Tuning a nanobody against a Porphyromonas DUF4348 protein

The starting design is a 114-residue nanobody with no well-defined position on its target, a DUF4348 domain-containing protein from Porphyromonas. All structures and shifts in binding described here come from computation, not experiment.

Target: MRHFLFFGLFLSILFAACNKNNVEEFDLFMKQFNEDLSFQKSRVIFPLKYEGYDIETDSLMLQEIPEEEWEEVDLSWDPSYKTRETDAYDREIIERKDTTIVHFQGVNNGINLEAVFVCKEGKWFLLHLSDRSM

Starting nanobody: QVQLVESGGGLVQAGGSLRLSCAASGSDFSDAIMGWYRQAPGKQRELVAAINSRGSTLYADSVKGRFTLSRDNAKNTVYLQMNSLKPEDTAVYYCNVWLGTDYWGQGTQVTVSS

The predicted pose of the binder on its target:
């Protein structure tokens, strides 16, 4: 019981850091994130957790990308991406209290990309990238 | 076809005010993000302000506190009130509507003289 009380206090503090009343709207954030590369970098939590396949070992590898190794990403999507002739993919956005997940799923192809954003002090930051594309 | 009609640009003295309007037609805009970009000679186009369908706004740091973006959903029209104008605000201002793809107005010139 004492362990759960202490654990509960930590969870309350974490969830209280971001609430819906003063948080950036995710759609407006994503528009700026994809359009302004300086802004994009300022909204990444470094070291960035990255997950991808190592082709030589055929195994999923987790690594951390430090700020000095950051390379820009493009997470933009519009409905034409779902129906184009090649490399078509759909986008799913899963919103939670302090987390938003952007998932790109290939339409008849192996595309499988995921970006996890966390809300800190009313602002969105990229925390994780995962590329499980085959 | 989406059509964007911009108005309200012109010449104004530093410290003055202008109000830009952009009326959108030809689609359902209830899920659109609407706003304004600007492009000065020799510079890349930059976001000035955007507003979502719920009325939440986003401003470039250079215009915060001076510019106010508002939206009339019944008229599918956005308004950019520009106060305390500076010479560095001189640019062509473009209405933008994002509705799964970007739609752009033809641009309206804003010139701020010192």

Residues are numbered sequentially along each chain, not by an antibody scheme. Every change is made in the binder, and each variant is built on and compared with the best design so far, the incumbent.

1. What does Gly100 to Glu do in CDR3? With the starting design unplaced, the glycine has no contacts to assign. The variant ranks worse and is dropped. It has no reliable placement either, so the structure offers no explanation.

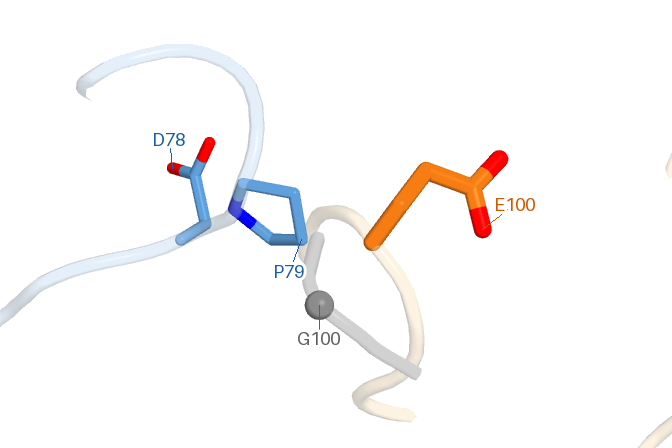
Gly100 to Glu with target Asp78 and Pro79, showing the old residue in gray, the new in orange and the target's in blue. Dashes in these pictures mark polar contacts in a single prediction; some don't hold up in repeat predictions, and the text doesn't count them.

2. How about Ala50 to Ile in CDR2, another position without known partners? Predicted affinity is far higher, and this becomes the incumbent. The nanobody now has a defined pose, with Ile50 against Leu28 and Lys31 on a target helix. The larger side chain probably supplies a hydrophobic surface for the leucine and the lysine's carbon stem.

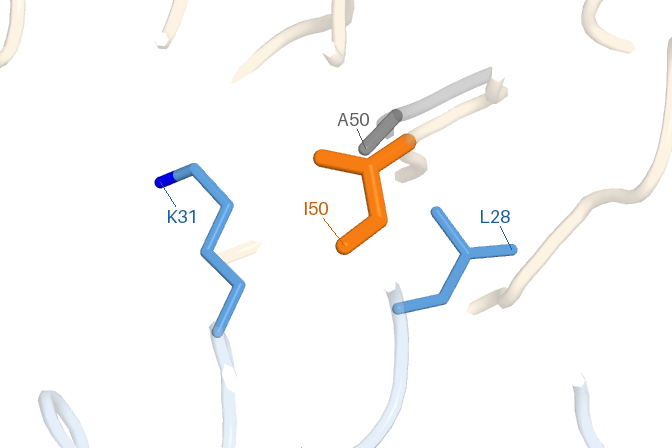
Ala50 to Ile with target Leu28 and Lys31.

3. What does Gly100 to Glu do in this background, where the glycine grazes target Asp78? It is predicted to impair binding. Glu100 rests on target Pro79, and binder Ser56 gains a hydrogen bond to target Glu25. Bringing negative charge near Asp78 may cost more than these contacts return.

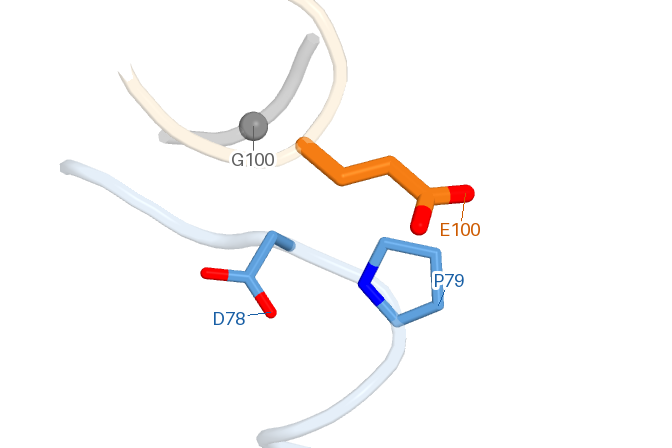
Gly100 to Glu with target Asp78 and Pro79.

4. What follows from Leu58 to Val, at a CDR2 position that leans on target Leu28? This variant is expected to be a stronger binder and takes over as incumbent. Valine keeps the same partner, so the contacts do not explain the gain, though a compact side chain may fit more easily.

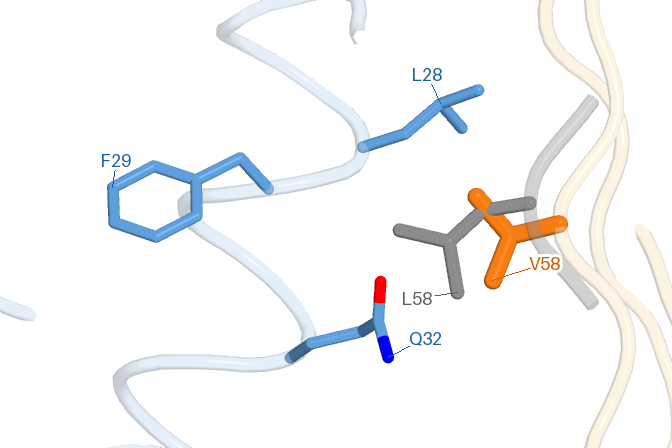
Leu58 to Val with target Leu28, Phe29 and Gln32.

5. What if Ser56 to Asn, Val58 to Gly and Gly100 to Phe come together? On the target, Ser56 touches Glu25, Val58 meets Leu28, and Gly100 brushes Trp77 and Asp78. Predicted binding is sharply reduced, and the pose becomes uncertain. Losing the valine's hydrophobic contact could contribute, but the three effects cannot be separated.

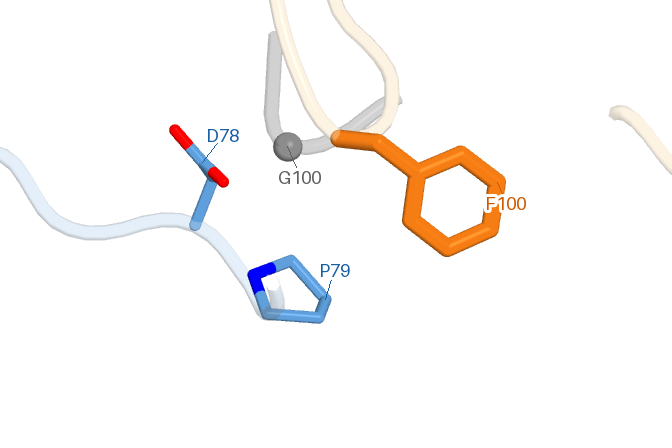
Gly100 to Phe, overlaid on the earlier design's pose, with target Asp78 and Pro79.

6. How does Asn52 to Val fare? This CDR2 asparagine hydrogen-bonds to target Glu25 and Asp27 and lies against Leu28. The variant ranks far worse and can no longer be placed reliably. Valine's side chain cannot donate hydrogen bonds, which suggests that those links to the acids help fix the binder in position.

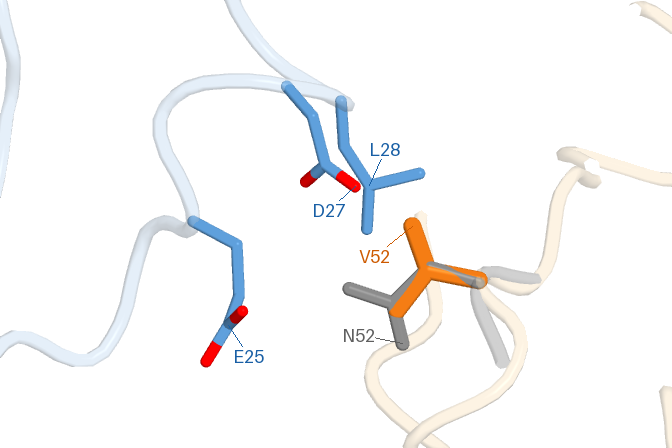
Asn52 to Val, overlaid on the earlier design's pose, with target Glu25, Asp27 and Leu28.

7. What comes of Gly100 to Glu, Thr101 to Tyr and Asp102 to Asn in CDR3? Gly100 skims target Trp77 and Asp78, Thr101 has no consistent partner, and Asp102 forms a salt bridge with target Lys31 near the like-charged Glu35. Predicted binding is essentially unchanged, so the incumbent stays. Glu100 meets target Pro79, Tyr101 meets Asp78, and Asn102 hydrogen-bonds to Lys31, which binder Tyr37 now also presses against. Since Glu100 alone ranks worse, the other changes may offset it.

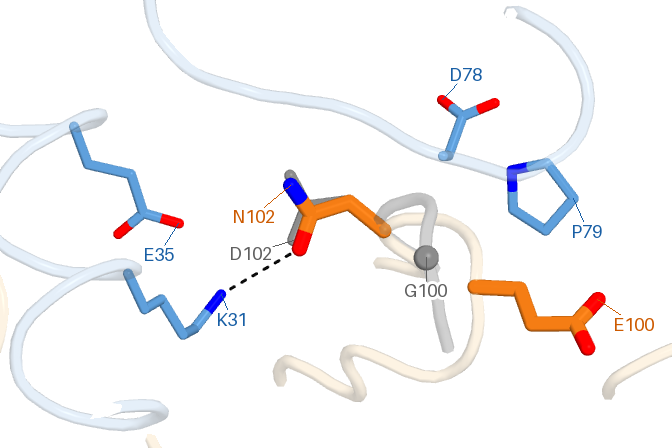
Asp102 to Asn and Gly100 to Glu with target Lys31, Glu35, Asp78 and Pro79.

8. And Ile33 to Lys with Asn52 to Arg and Ser56 to Tyr? Ile33, in CDR1, lies across target Asp27, Leu28 and Lys31, while Asn52 bonds to target Glu25 and Asp27, and Ser56 touches that same glutamate. Predicted affinity is far lower, and no dependable pose emerges. The longer side chains may crowd the helix despite bringing positive charge to an acidic patch, though none can be blamed individually.

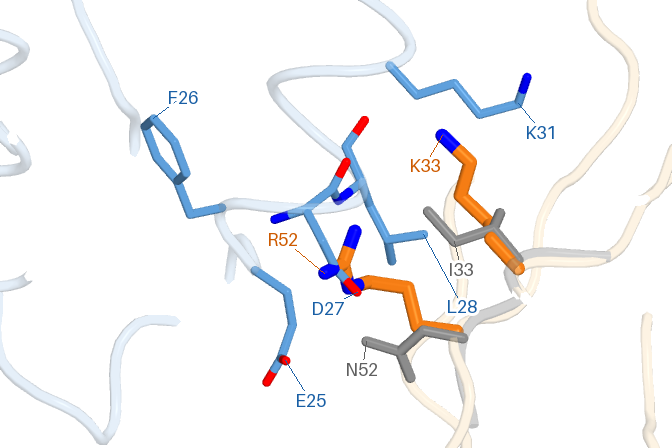
Asn52 to Arg and Ile33 to Lys, overlaid on the earlier design's pose, with target Glu25, Phe26, Asp27, Leu28 and Lys31.

9. What does Thr101 to Tyr do alone? The threonine makes no lasting contact with the target. The variant ranks about level with the incumbent and is not kept. The ring only brushes target Asp78, probably too lightly to matter.

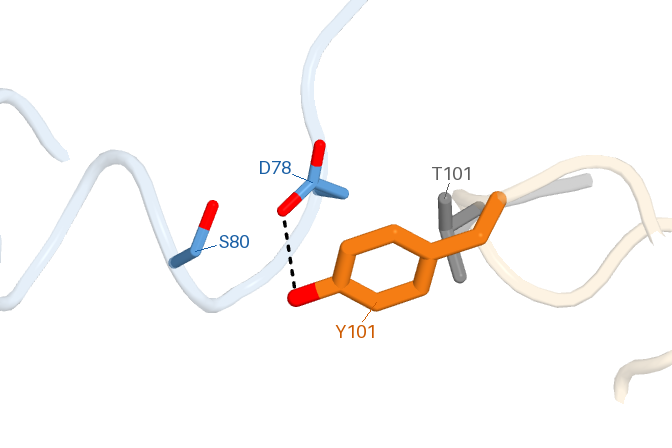
Thr101 to Tyr with target Asp78 and Ser80.

10. How does Ile33 to Val play out, at the position spanning target Asp27, Leu28 and Lys31? The result is expected to be a weaker binder. Valine keeps those partners. Elsewhere, binder Tyr37, Asn52 and Trp98 gain packing against target Lys31, Asp27 and Met30 respectively, while binder Leu47 leaves target Gln32. One carbon fewer may fill the space over the helix less snugly.

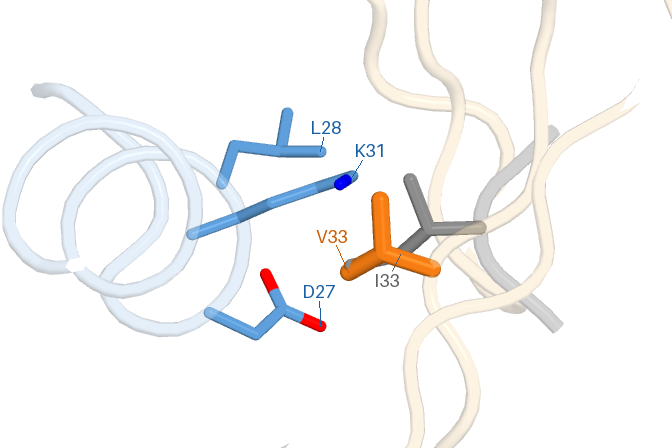
Ile33 to Val with target Asp27, Leu28 and Lys31.

11. What about Ser56 to Gly, where the serine rests on target Glu25? Predicted affinity hardly moves, and the serine stays. Glycine makes only glancing contact with target Glu25 and Leu28, so the serine side chain seems to contribute little.

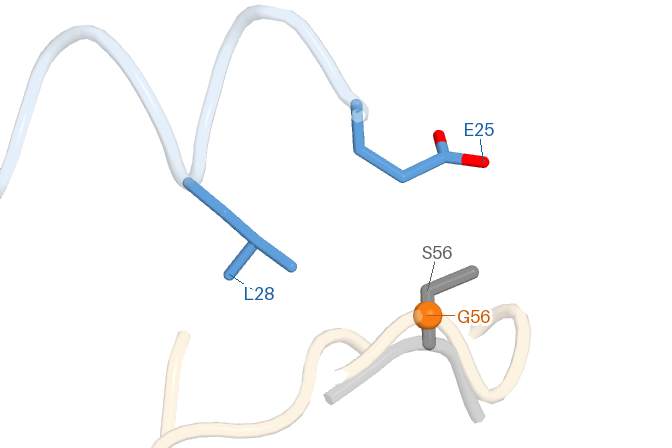
Ser56 to Gly with target Glu25 and Leu28.

12. What is the effect of Val58 to Ile, against target Leu28? Predicted binding is reduced. Isoleucine keeps that contact and reaches target Gln32, but hydrogen bonds from binder Asn52 to target Glu25 and from binder Asn96 to target Lys31 disappear. The extra bulk may nudge the binder out of register, consistent with valine also outranking leucine.

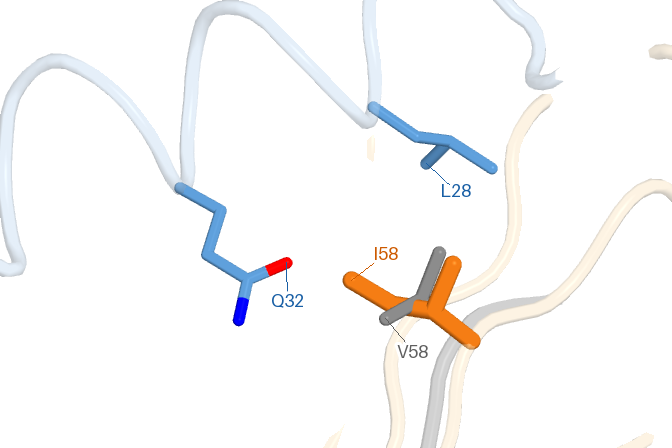
Val58 to Ile with target Leu28 and Gln32.

13. Where do Ile50 to Ala, Asn52 to Tyr and Val58 to Ser lead? Each old residue touches target Leu28, and the asparagine also bonds to Glu25 and Asp27. The variant ranks far worse. It adopts a different pose, with Tyr52 against target Glu51, Leu62 and His128, Ser58 against that leucine, and Ala50 just reaching it. Together, the changes probably dismantle the surface that holds target Leu28.

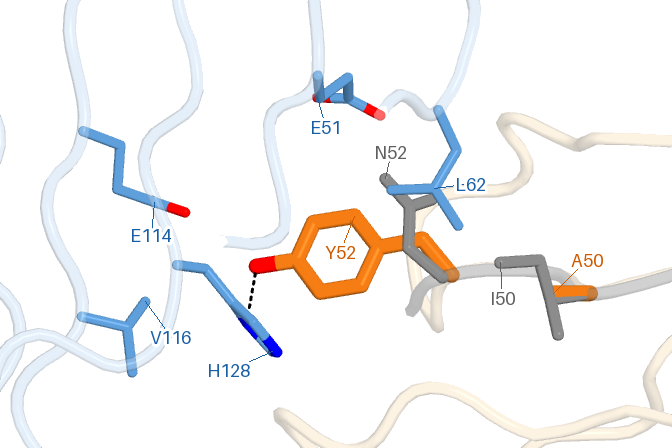
Asn52 to Tyr and Ile50 to Ala, with the earlier binder overlaid on the variant's pose, beside target Glu51, Leu62, Glu114, Val116 and His128.

14. What happens with Trp98 to Asp, Thr101 to Tyr and Asp102 to Asn? In CDR3, Trp98 lies against target Lys31, Thr101 lacks a regular partner, and Asp102 pairs with that lysine near target Glu35. Predicted binding is greatly improved, and all three changes enter the incumbent. Asp98 keeps the packing and takes over the salt bridge, though it too is near Glu35. Asn102 hydrogen-bonds to the lysine, and Tyr101 rests on target Asp78. Binder Tyr37 trades its hydrogen bond to the lysine for packing, and binder Leu47 loses target Gln32. A better-placed negative charge is a plausible reason, but no variant tests Asp98 alone.

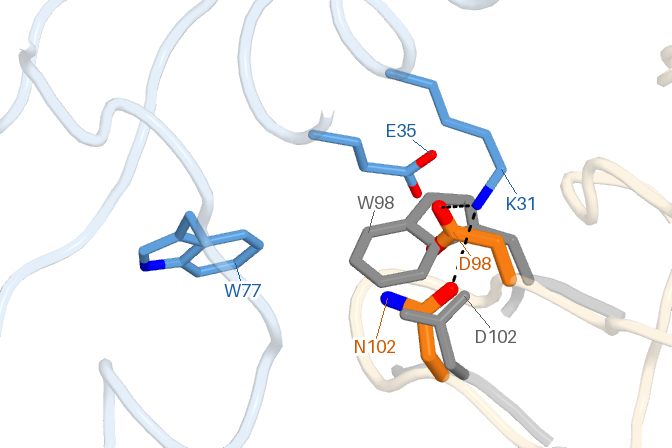
Trp98 to Asp and Asp102 to Asn with target Lys31, Glu35 and Trp77.

15. How does the design respond to Ile33 to Thr, over target Asp27, Leu28 and Lys31? It is expected to be a much weaker binder. Threonine only skims those residues. As with valine, a smaller side chain seems to fit less well, and a polar hydroxyl is probably a poor neighbor for the target's leucine.

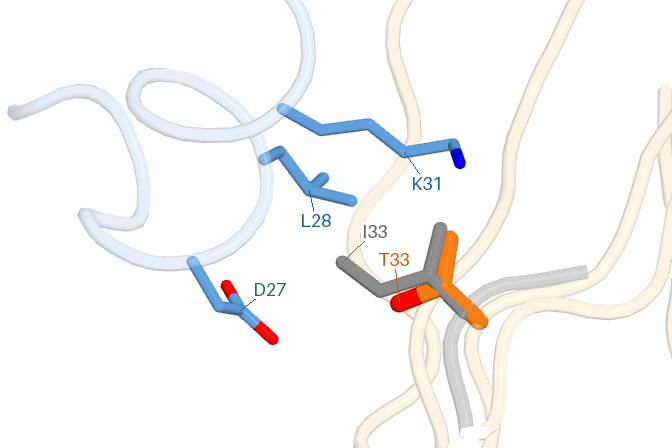
Ile33 to Thr with target Asp27, Leu28 and Lys31.

16. What do Ser56 to Asp, Thr57 to His and Asn96 to Glu do together? The old residues respectively touch target Glu25, graze Leu28 and hydrogen-bond to Lys31. Predicted affinity is much lower. Glu96 forms a salt bridge with the lysine but sits near target Glu35, Asp56 presses on target Glu25, and His57 remains a light contact. Binder Asn52 loses its bond to target Glu25 and its packing on Leu28, and binder Tyr37 stops packing on the lysine. Repulsion between acids may outweigh the new bridge.

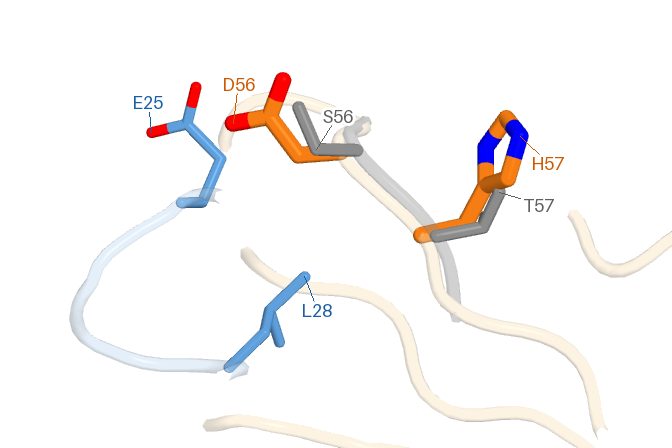
Ser56 to Asp and Thr57 to His with target Glu25 and Leu28.

17. What of Asn102 to Val, where the asparagine hydrogen-bonds to target Lys31? Predicted binding is about the same, and the incumbent stands. Valine finds no stable partner, while binder Leu47 regains target Gln32. The hydrogen bond appears dispensable, perhaps because binder Asn96 and Asp98 already engage the lysine.

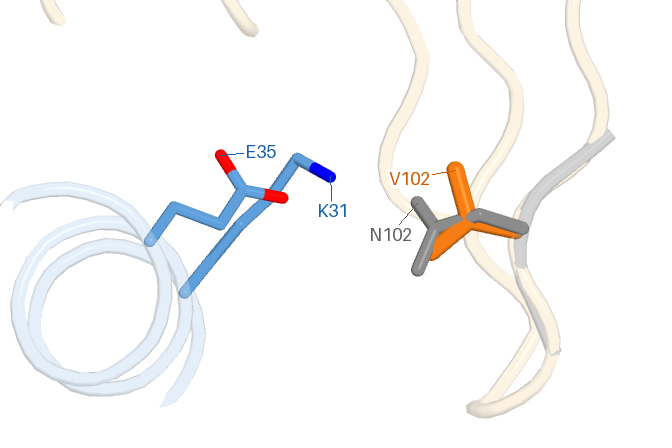
Asn102 to Val with target Lys31 and Glu35.

18. How do Arg54 to Tyr, Ser56 to Arg and Gly100 to Arg fare? Arg54, in CDR2, forms salt bridges with target Glu25 and Asp27, Ser56 touches that glutamate, and Gly100 grazes target Trp77 and Asp78. The combination is predicted to impair binding severely. Tyr54 has no consistent contact, Arg56 forms a salt bridge with target Glu25, Arg100 meets target Pro79, and binder Leu47 regains target Gln32. The relocated charge may not replace an arginine that reaches both acids, although no single change is isolated.

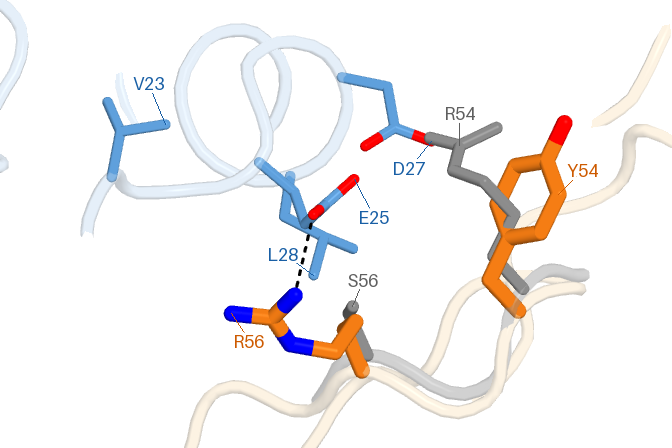
Ser56 to Arg and Arg54 to Tyr with target Val23, Glu25, Asp27 and Leu28.

The best design is variant 14, which carries Ala50 to Ile, Leu58 to Val, Trp98 to Asp, Thr101 to Tyr and Asp102 to Asn. It ranks far better than the start and has a confidently predicted interface.

Final nanobody: QVQLVESGGGLVQAGGSLRLSCAASGSDFSDAIMGWYRQAPGKQRELVAIINSRGSTVYADSVKGRFTLSRDNAKNTVYLQMNSLKPEDTAVYYCNVDLGYNYWGQGTQVTVSS

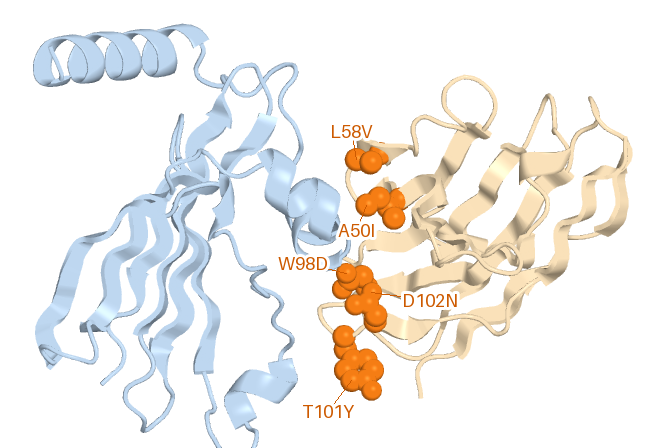
The final complex, with the target in pale blue, the binder in pale orange and side chains that differ from the start as orange spheres.

The predictions favor a closely fitted hydrophobic patch around target Leu28: isoleucine at binder positions 33 and 50, and the smaller valine at 58. Beside it, target Glu25 and Asp27 are best served by a hydrogen-bond donor, binder Asn52, and probably by the positive charge of binder Arg54. Target Lys31 suits packing along its stem and polar partners at its tip, supplied by binder Asn96 and Asp98, while the binder's framework Tyr37 lies against it and hydrogen-bonds to target Glu35.

The binder has some latitude elsewhere, with glycine tolerated at 56, threonine or tyrosine at 101, and valine at 102. The predictions argue against shrinking Ile33, enlarging Val58, removing Asn52's amide or introducing Glu100 alone. Less certainly, they also discourage extra acids beside target Glu25 and Glu35, even when a salt bridge comes with them.